Client: The site on my target, the bacterial protein PqqD (coenzyme PQQ synthesis protein D), mixes greasy helical surface with acidic side chains and polar strands. How can a nanobody cover the first while satisfying the rest?

Target: MTAFTLNPDTQLQLNPDITFGDVDGEIIALNIQTGFFLNLNSSASYIFSLLDKATPRTLGDIYKQVQAVYDVQDDVCRSEVSGFITHCLEVGLLQQLE

Starting nanobody: QVQLQESGGGLVQAGGSLRLTCALSEREDSLFTMGWFRQPPGKEREFVASLGVYSGRTHYTDSVKGRFTISRDNAENTLYLQMNSLKTEDTAVYYCAASEDFSLRRRELYDYWGQGTQVTVSS

Co-folded model of the target and the binder:
Amino acid sequence: MTAFTLNPDTQLQLNPDITFGDVDGEIIALNIQTGFFLNLNSSASYIFSLLDKATPRTLGDIYKQVQAVYDVQDDVCRSEVSGFITHCLEVGLLQQLE
Amino acid sequence: QVQLQESGGGLVQAGGSLRLTCALSEREDSLFTMGWFRQPPGKEREFVASLGVYSGRTHYTDSVKGRFTISRDNAENTLYLQMNSLKTEDTAVYYCAASEDFSLRRRELYDYWGQGTQVTVSS
């Protein structure tokens, strides 16, 4: 099992092996190496819109961007976003840089 | 779209226990929050409990803290509400709900709803 240690300085980007599909306005992210996929709706779609394969973004910046859109307490934002990011790292939709 | 189906309701004496089950369709939707709401007779639907799908974080309305436990099956298709030490004021139709957003207590932020299951607590 892979464990990920996340903090606001953690740099994240899309895994180079993912591809996107668009079905009736819903984004589906697929890792072509593993076959894992996720339907990106609402909050998940927004978080993925902040990332790309070339330019990393810090987790702290992701927290700030999400909180600017959603009316949510800081601790809830960090908890929900970090949980989602951890899941995406585990299934290979995102990667963490050193 | 995800579909929700509640079960496990019924008649129970005060002090008793029930376990509600919510079956979710197998879908790839990104759900952030799952929860239980209830509608007592003659009242509006009210928040009971929520669970963050990715965080595991739980929240409860004050009247059920220590008595109710929200949980999820490891298979990720089923949400539970374990209700212990039931009181007559817990009598209500209980609804399972889910949201694609960070929806904790606010009913209007839940996108998907079950049809409800009746819980009746007799004295």
């Amino acid at each position: 099992m892979t464990a990920f240690t996340l903090n606001p300085d953690t740099q994240l980007q899309l895994n180079p092996d993912i591809t996107f599909g668009d079905v009736d306005g819903e984004i589906i992210a697929l890792n072509i190496q593993t076959g894992f996929f996720l339907n990106l709706n609402s909050s998940a779609s927004y978080i993925f819109s902040l990332l790309d394969k070339a330019t990393p973004r810090t987790l702290g910046d992701i927290y700030k961007q999400v909180q600017a859109v959603y009316d949510v307490q800081d601790d809830v934002c960090r908890s929900e976003v970090s949980g989602f990011i951890t899941h995406c790292l585990e299934v290979g939709l995102l990667q963490q840089l050193e | 779209q995800v579909q929700l189906q509640e079960s496990g309701g019924g008649l129970v004496q005060a002090g008793g226990s029930l376990r509600l089950t919510c079956a979710l369709s197998e879908r790839e939707d990104s759900l952030f929050t799952m929860g239980w709401f209830r509608q007592p007779p003659g009242k509006e639907r009210e928040f009971v409990a929520s669970l963050g799908v990715y965080s595991g974080r739980t929240h409860y309305t004050d009247s059920v803290k220590g008595r109710f436990t929200i949980s999820r099956d490891n298979a990720e298709n089923t949400l539970y509400l374990q209700m212990n030490s039931l009181k007559t004021e817990d009598t209500a139709v209980y609804y399972c709900a889910a949201s694609e957003d960070f929806s904790l207590r606010r009913r209007e932020l839940y996108d998907y709803w079950g049809q409800g299951t009746q819980v009746t607590v007799s004295s």

Consultant: Every structure and outcome here is computed, not measured. Numbering is sequential along each chain, without antibody conventions. Mutations are in the binder, their contact partners are on the target, and each mutant is compared with the template, the best design so far.

Client: Ser55 in CDR2 touches target Ser79 and hydrogen-bonds to Glu80. Phe102 in CDR3 lies against Ser43, Val66, Tyr70, Glu80 and Val81. Do Ser55→Lys and Phe102→Leu raise, lower or preserve binding?

Consultant: They lower predicted binding sharply, leaving no reliable pose. Leucine may underfill the ring's space, and lysine may be too long for serine's.

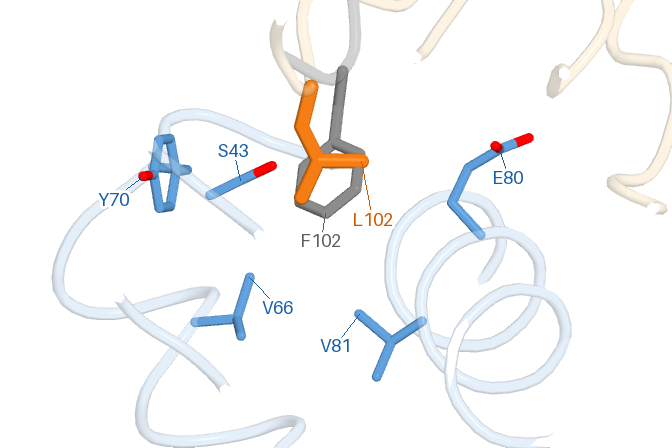
Phe102→Leu near target Val66, Tyr70 and Val81, with old side chains gray, new ones orange and target residues blue throughout. The close-ups each come from a single predicted structure, whose polar contacts are dashed; the text goes by what most predictions agree on, which may be fewer bonds.

Client: Leu104 has no consistent partner. Does Leu104→Tyr with Phe102→Asp reduce affinity?

Consultant: Yes, predicted affinity falls steeply, and the placement is uncertain. Aspartate would put a negative charge among valines and beside Glu80, probably a costly exchange.

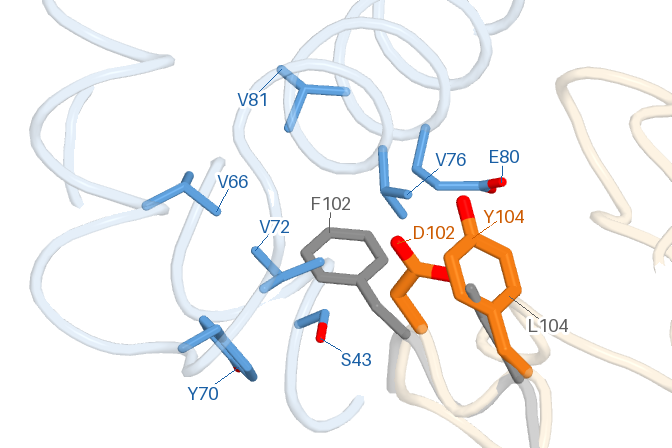
Phe102→Asp and Leu104→Tyr overlaid on the template's pose, near target Tyr70, Glu80 and Val81.

Client: Glu100 hydrogen-bonds to target Asn41 and Ser42. I'm planning Glu100→Asp with Phe102→Leu. What happens?

Consultant: Modelled binding decreases greatly, with no dependable pose. The recurring leucine is a suspect, though it is never tested alone.

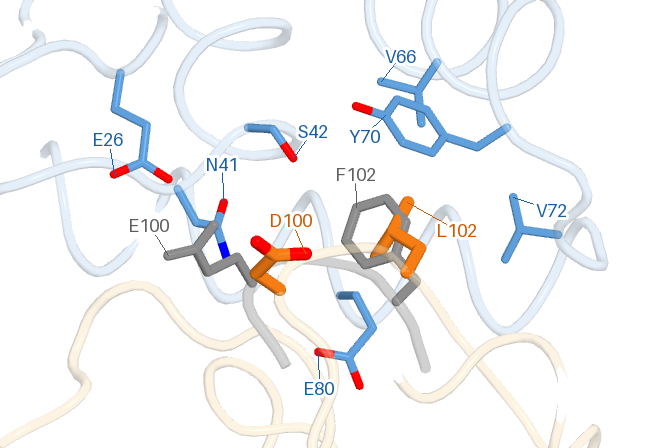
Phe102→Leu and Glu100→Asp near target Asn41, Ser42 and Tyr70.

Client: Glu28 in CDR1 grazes target Asn39. How does Glu28→Asn, together with Ser55→Lys, alter the interaction?

Consultant: The predicted interaction is much diminished, and the binder has no settled position. Lysine might seem suited to Glu80, but a snug serine hydrogen bond may matter more than opposite charge.

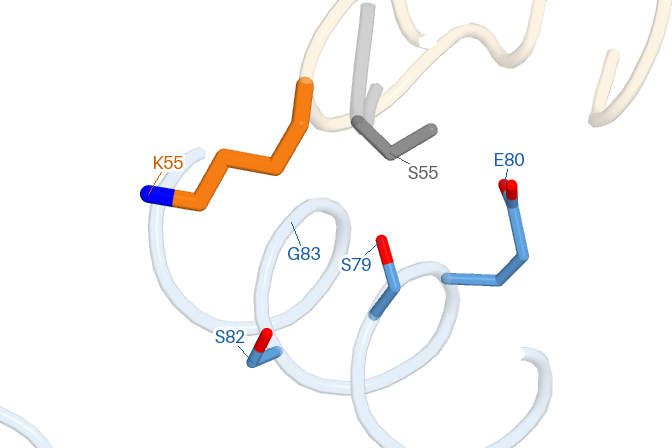
Ser55→Lys overlaid on the template's pose, near target Ser79 and Glu80.

Client: Ser30 brushes target Leu38, Asn39, Asn41 and Ala44, while Arg57 forms a salt bridge with Asp75. Do Ser30→Leu and Arg57→Tyr raise or lower binding?

Consultant: They lower it greatly in the prediction, which finds no convincing pose. Tyrosine cannot replace the salt bridge, and leucine may suit serine's partly polar surroundings poorly.

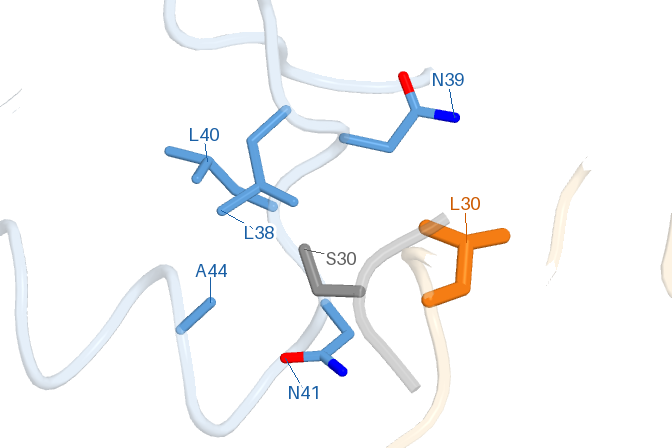
Ser30→Leu near target Leu38, Asn39 and Asn41.

Client: Gly52 only just reaches target Glu80. Does Gly52→Arg, with Leu104→Thr at that unengaged position, reduce affinity?

Consultant: Yes, computed affinity drops heavily, and the docking is unresolved. Despite its complementary charge, arginine may not fit where glycine sits.

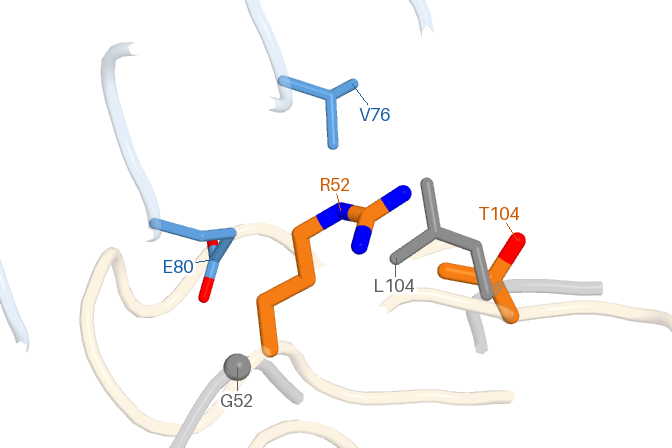
Gly52→Arg and Leu104→Thr near target Val76 and Glu80.

Client: I'm planning Glu28→Thr at the light Asn39 contact and Arg57→Gly at the Asp75 bridge. What happens?

Consultant: Predicted binding decreases steeply, without a trustworthy pose. Both arginine replacements remove the charge pairing, which suggests that this template relies on it.

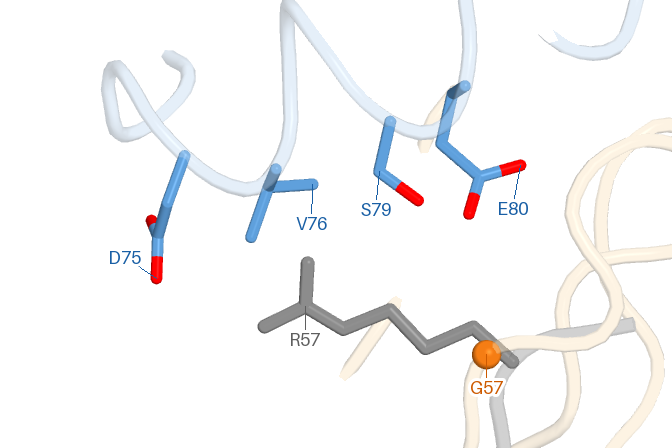
Arg57→Gly near target Asp75 and Val76.

Client: Asp101 hydrogen-bonds to target Ser43. How does Asp101→Glu with Glu28→Ser alter the interaction?

Consultant: It is greatly diminished in the model, with no clear placement. An extra methylene could misalign that bond, but the two effects cannot be separated.

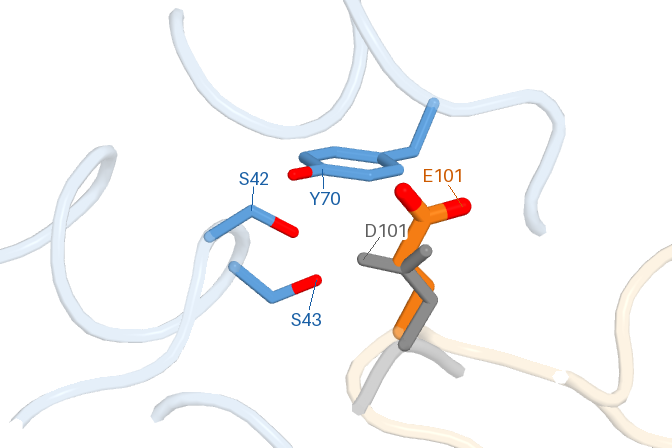
Asp101→Glu near target Ser42, Ser43 and Tyr70.

Client: In CDR1, Asp29 skims target Asn39, and Phe32 rests on Ser43, Ala44 and Phe84. Do Asp29→Tyr and Phe32→Trp raise, lower or preserve binding?

Consultant: They raise predicted binding greatly, and this becomes the template. Tyr29 hydrogen-bonds to Glu26 and lies against Asn39 and Asn41. Trp32 hydrogen-bonds to Ser43 and covers Ala44, Ile47, Glu80 and Phe84. Binder Ser30 now touches Leu40 and bonds to Asn41, while Glu100's side chain and Asp101 give up their hydrogen bonds.

Both new rings offer broad surface plus a hydrogen-bond donor, which plausibly suits this mixed site. Neither can take the credit alone.

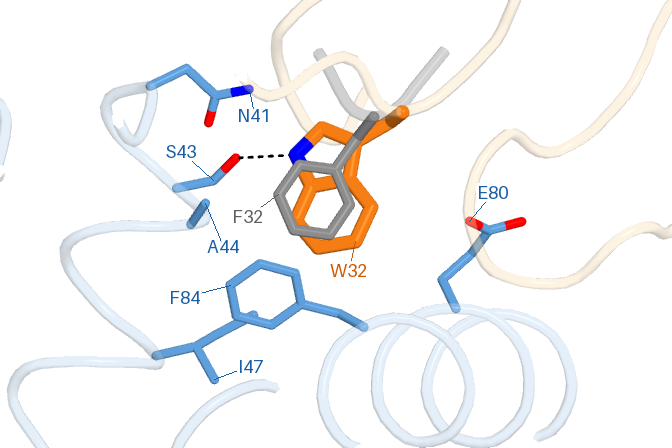
Phe32→Trp near target Ser43, Ala44, Ile47 and Phe84.

Client: Glu28 now touches target Phe37 and pairs backbones with Asn39. Glu100 sits near Glu26, and its backbone bonds to Asn41. Do Glu28→Asn and Glu100→Asp reduce affinity?

Consultant: No, predicted affinity increases, and both are carried into the template. Asn28 keeps the same contacts. Asp100 loses the backbone bond but still touches Asn41, which gains a hydrogen bond from binder Trp32. The like charge near Glu26 remains, so the contacts explain the gain only partly. Both mutations appear in earlier unsuccessful mutants, so their companions or the template evidently matter.

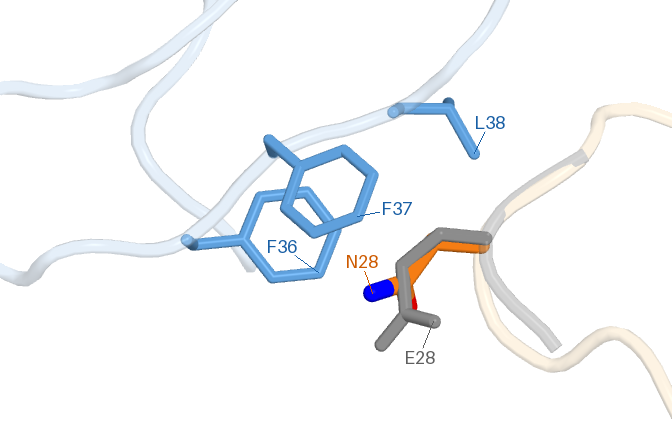
Glu28→Asn near target Phe36, Phe37 and Leu38.

Client: Ser30 now hydrogen-bonds to target Asn39 and Asn41, and Phe102's contacts include Val72. I'm planning Ser30→Leu with Phe102→Gly. What happens?

Consultant: Expected binding decreases sharply. Leu30 touches Leu38, Asn41, Ala44 and Phe84, but keeps only the backbone bond to Asn39. Gly102 holds nothing consistently. New hydrogen bonds from binder Asp100 and Asp101 apparently cannot offset losing both a hydroxyl and a ring.

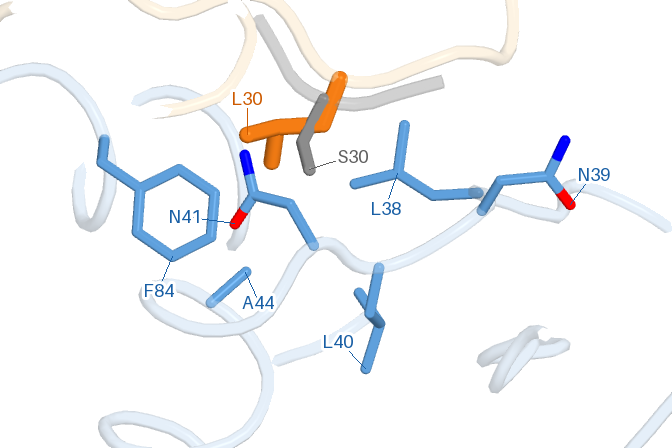
Ser30→Leu near target Leu38, Asn41, Ala44 and Phe84.

Client: Ser103 lightly touches target Asp71 and Val72. How does Ser103→Leu, with Ser30→Gly in that hydrogen-bond network, alter the interaction?

Consultant: The modelled interaction is much diminished, and the binder shifts. Leu103 reaches Ser43, Tyr70 and Glu80, and CDR2's backbone bonds to Glu80. However, Gly30 disengages, binder Asn28 leaves the strand, and Tyr29 loses its bond to Glu26. Serine probably helps hold CDR1 in register.

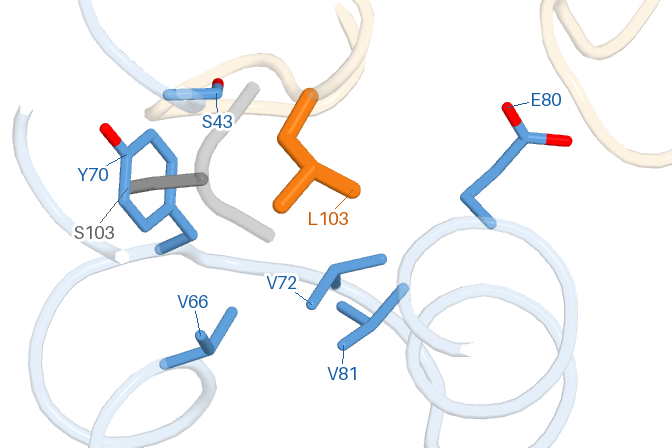
Ser103→Leu near target Ser43, Tyr70 and Glu80, with the template overlaid on the new pose.

Client: Leu31 grazes target Asn41, and Asp100 touches it while sitting near Glu26. Do Leu31→Tyr and Asp100→Lys raise or lower binding?

Consultant: They lower predicted binding greatly. Tyr31 adds nothing, and Lys100 removes the like-charge pairing without forming a salt bridge. Binder Phe102 loses Val72 and Val81, so CDR3 may sit less well.

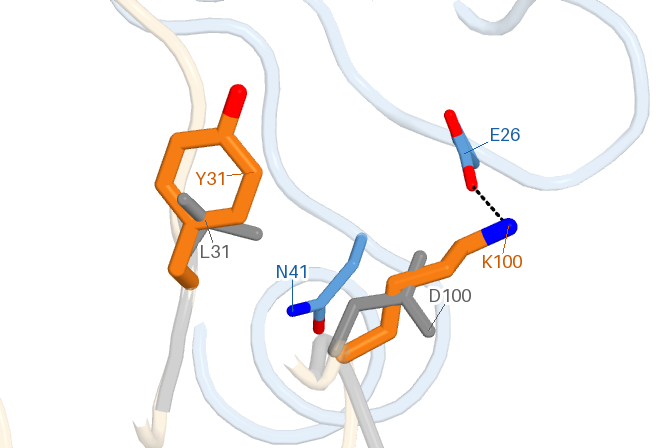
Asp100→Lys and Leu31→Tyr near target Glu26 and Asn41.

Client: Tyr54 in CDR2 lies on target Gly83, Phe84 and His87. Does Tyr54→Leu with Asp100→Ser reduce affinity?

Consultant: Yes, computed affinity falls a long way. Both new residues keep the same packing partners, and binder Trp32 adds contact with Ser43, so the contacts don't explain it. A flat ring may simply cover the helix at Gly83 better.

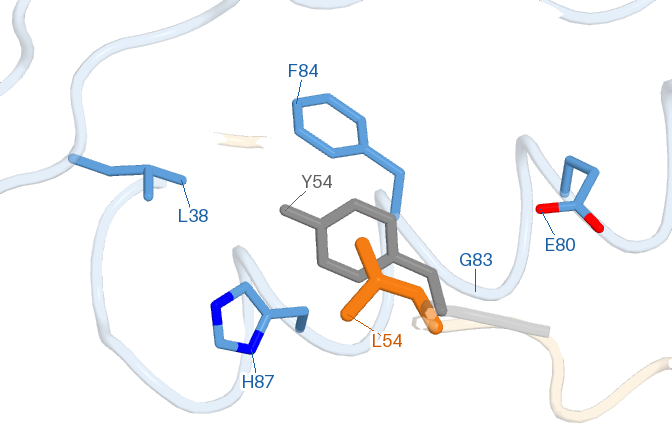
Tyr54→Leu near target Gly83, Phe84 and His87.

Client: Tyr29 hydrogen-bonds to target Glu26, and Gly52 just reaches Glu80. I'm planning Tyr29→Phe with Gly52→Phe. What happens?

Consultant: Predicted binding decreases drastically, and no credible pose emerges. Phe29 lacks the bonding hydroxyl, while Phe52, like the earlier arginine, may be too bulky.

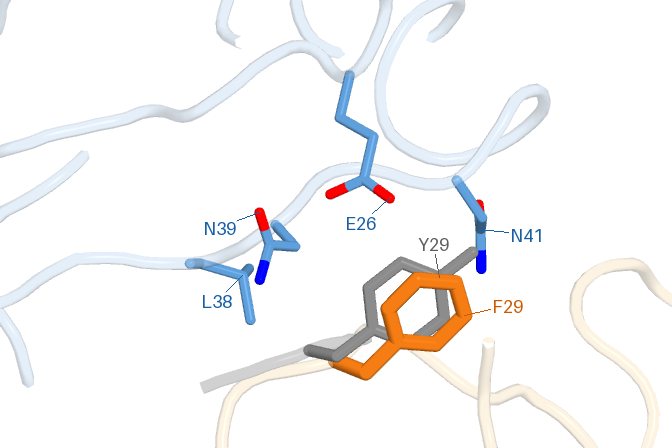
Tyr29→Phe near target Glu26, Asn39 and Asn41.

Client: Asn28 lies along the target strand at Phe37 and Asn39, and Phe102 fills the patch around Val66. How do Asn28→Phe and Phe102→Pro alter the interaction?

Consultant: It is predicted to be greatly diminished, with a displaced binder. Phe28 touches Asn39 and Asn41 but loses the backbone pairing, and Pro102 reaches only Tyr70 and Val72. Binder Tyr29 also leaves Glu26. Both loops seem to lose their footing.

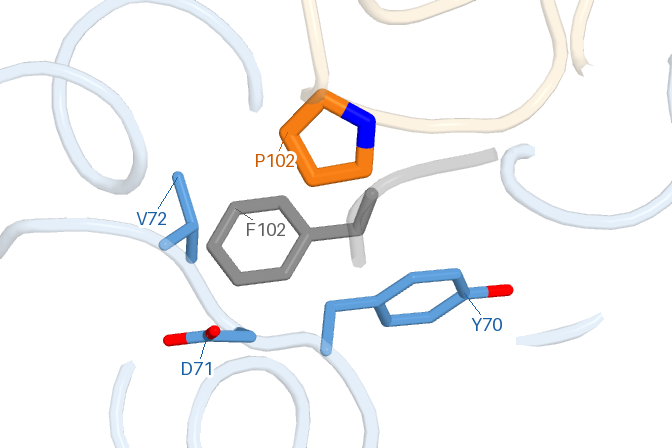
Phe102→Pro near target Tyr70 and Val72, with the template overlaid on the new pose.

Client: At those same Asn41 and Val66 contacts, do Leu31→Tyr and Phe102→Tyr raise, lower or preserve binding?

Consultant: They lower modelled binding sharply. Tyr31 has no lasting contact, Tyr102 keeps only Val72 and Glu80, and binder Tyr29 loses Glu26. The greasy patch may not accommodate an added hydroxyl, though Tyr31 could share the blame.

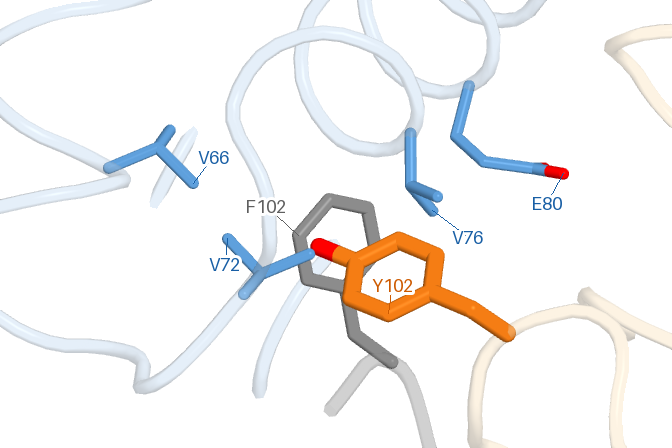
Phe102→Tyr near target Val66, Val72 and Glu80, with the template overlaid on the new pose.

Client: Leu104 now brushes target Val72. Does Leu104→Asn, with Tyr54→Gly over Gly83, Phe84 and His87, reduce affinity?

Consultant: Yes, expected affinity drops steeply, and the pose is indeterminate. Removing the whole ring from that helix is the likelier cause.

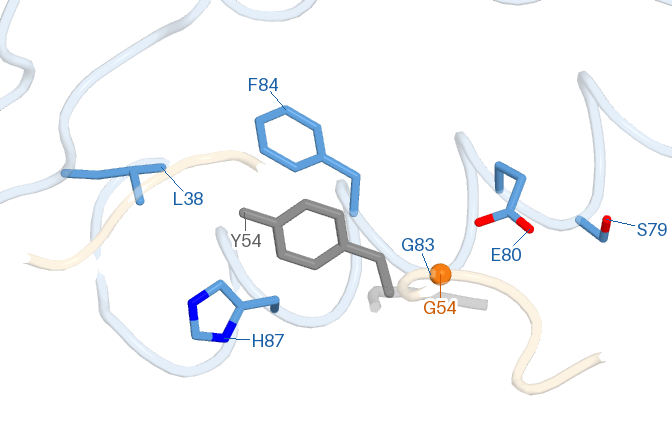
Tyr54→Gly near target Gly83, Phe84 and His87.

Client: I'm planning Tyr29→Glu and Asp100→Tyr, where both old residues touch target Asn41 near Glu26. What happens?

Consultant: Predicted binding decreases greatly. Tyr100 still touches Asn41, but Glu29 moves to Phe36 and hydrogen-bonds to His87. Binder Asn28 and Ser30 lose their backbone pairing with Asn39. Repulsion from Glu26 may push the loop out of place.

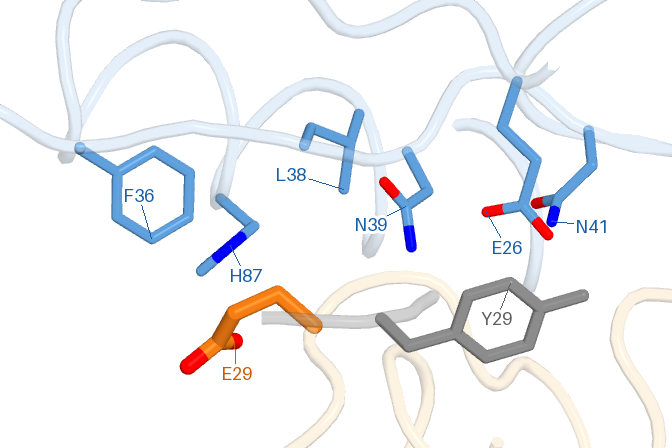
Tyr29→Glu near target Glu26, Phe36 and His87.

Client: Which design comes out best, and what does this target want?

Consultant: The best carries Glu28→Asn, Asp29→Tyr, Phe32→Trp and Glu100→Asp. It is predicted to bind far better than the starting nanobody, with a confidently modelled interface.

Its sequence: QVQLQESGGGLVQAGGSLRLTCALSERNYSLWTMGWFRQPPGKEREFVASLGVYSGRTHYTDSVKGRFTISRDNAENTLYLQMNSLKTEDTAVYYCAASDDFSLRRRELYDYWGQGTQVTVSS

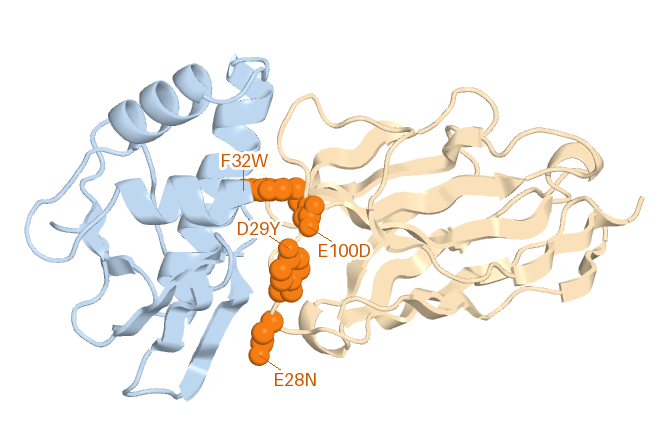
The whole final complex, target pale blue and binder pale orange, with side chains that differ from the start as orange spheres.

Consultant: The predictions favor a CDR1 fitted along the target's strand. Binder Asn28 and Ser30 pair backbones with Asn39, Ser30's small hydroxyl joins the bonds around Asn41, and Tyr29 donates a hydrogen bond to Glu26.

On the helices they favor aromatic rings: Trp32 over Ala44, Ile47 and Phe84, Tyr54 over Gly83 and His87, and Phe102 among Val66, Tyr70, Val72 and Val81. Binder Ser55 supplies a short polar link to Glu80. Asp100 is favored over lysine, serine or tyrosine despite neighboring Glu26. Arg57 is worth keeping, although its salt bridge is not among the final contacts.

They disfavor replacing Phe102 or Ser30, shrinking Tyr54, adding bulk at binder positions 31 or 52, putting an acid at 29, and adding positive charge merely because a target acid is nearby. Since every mutant carries two mutations, these preferences for single positions remain inferences.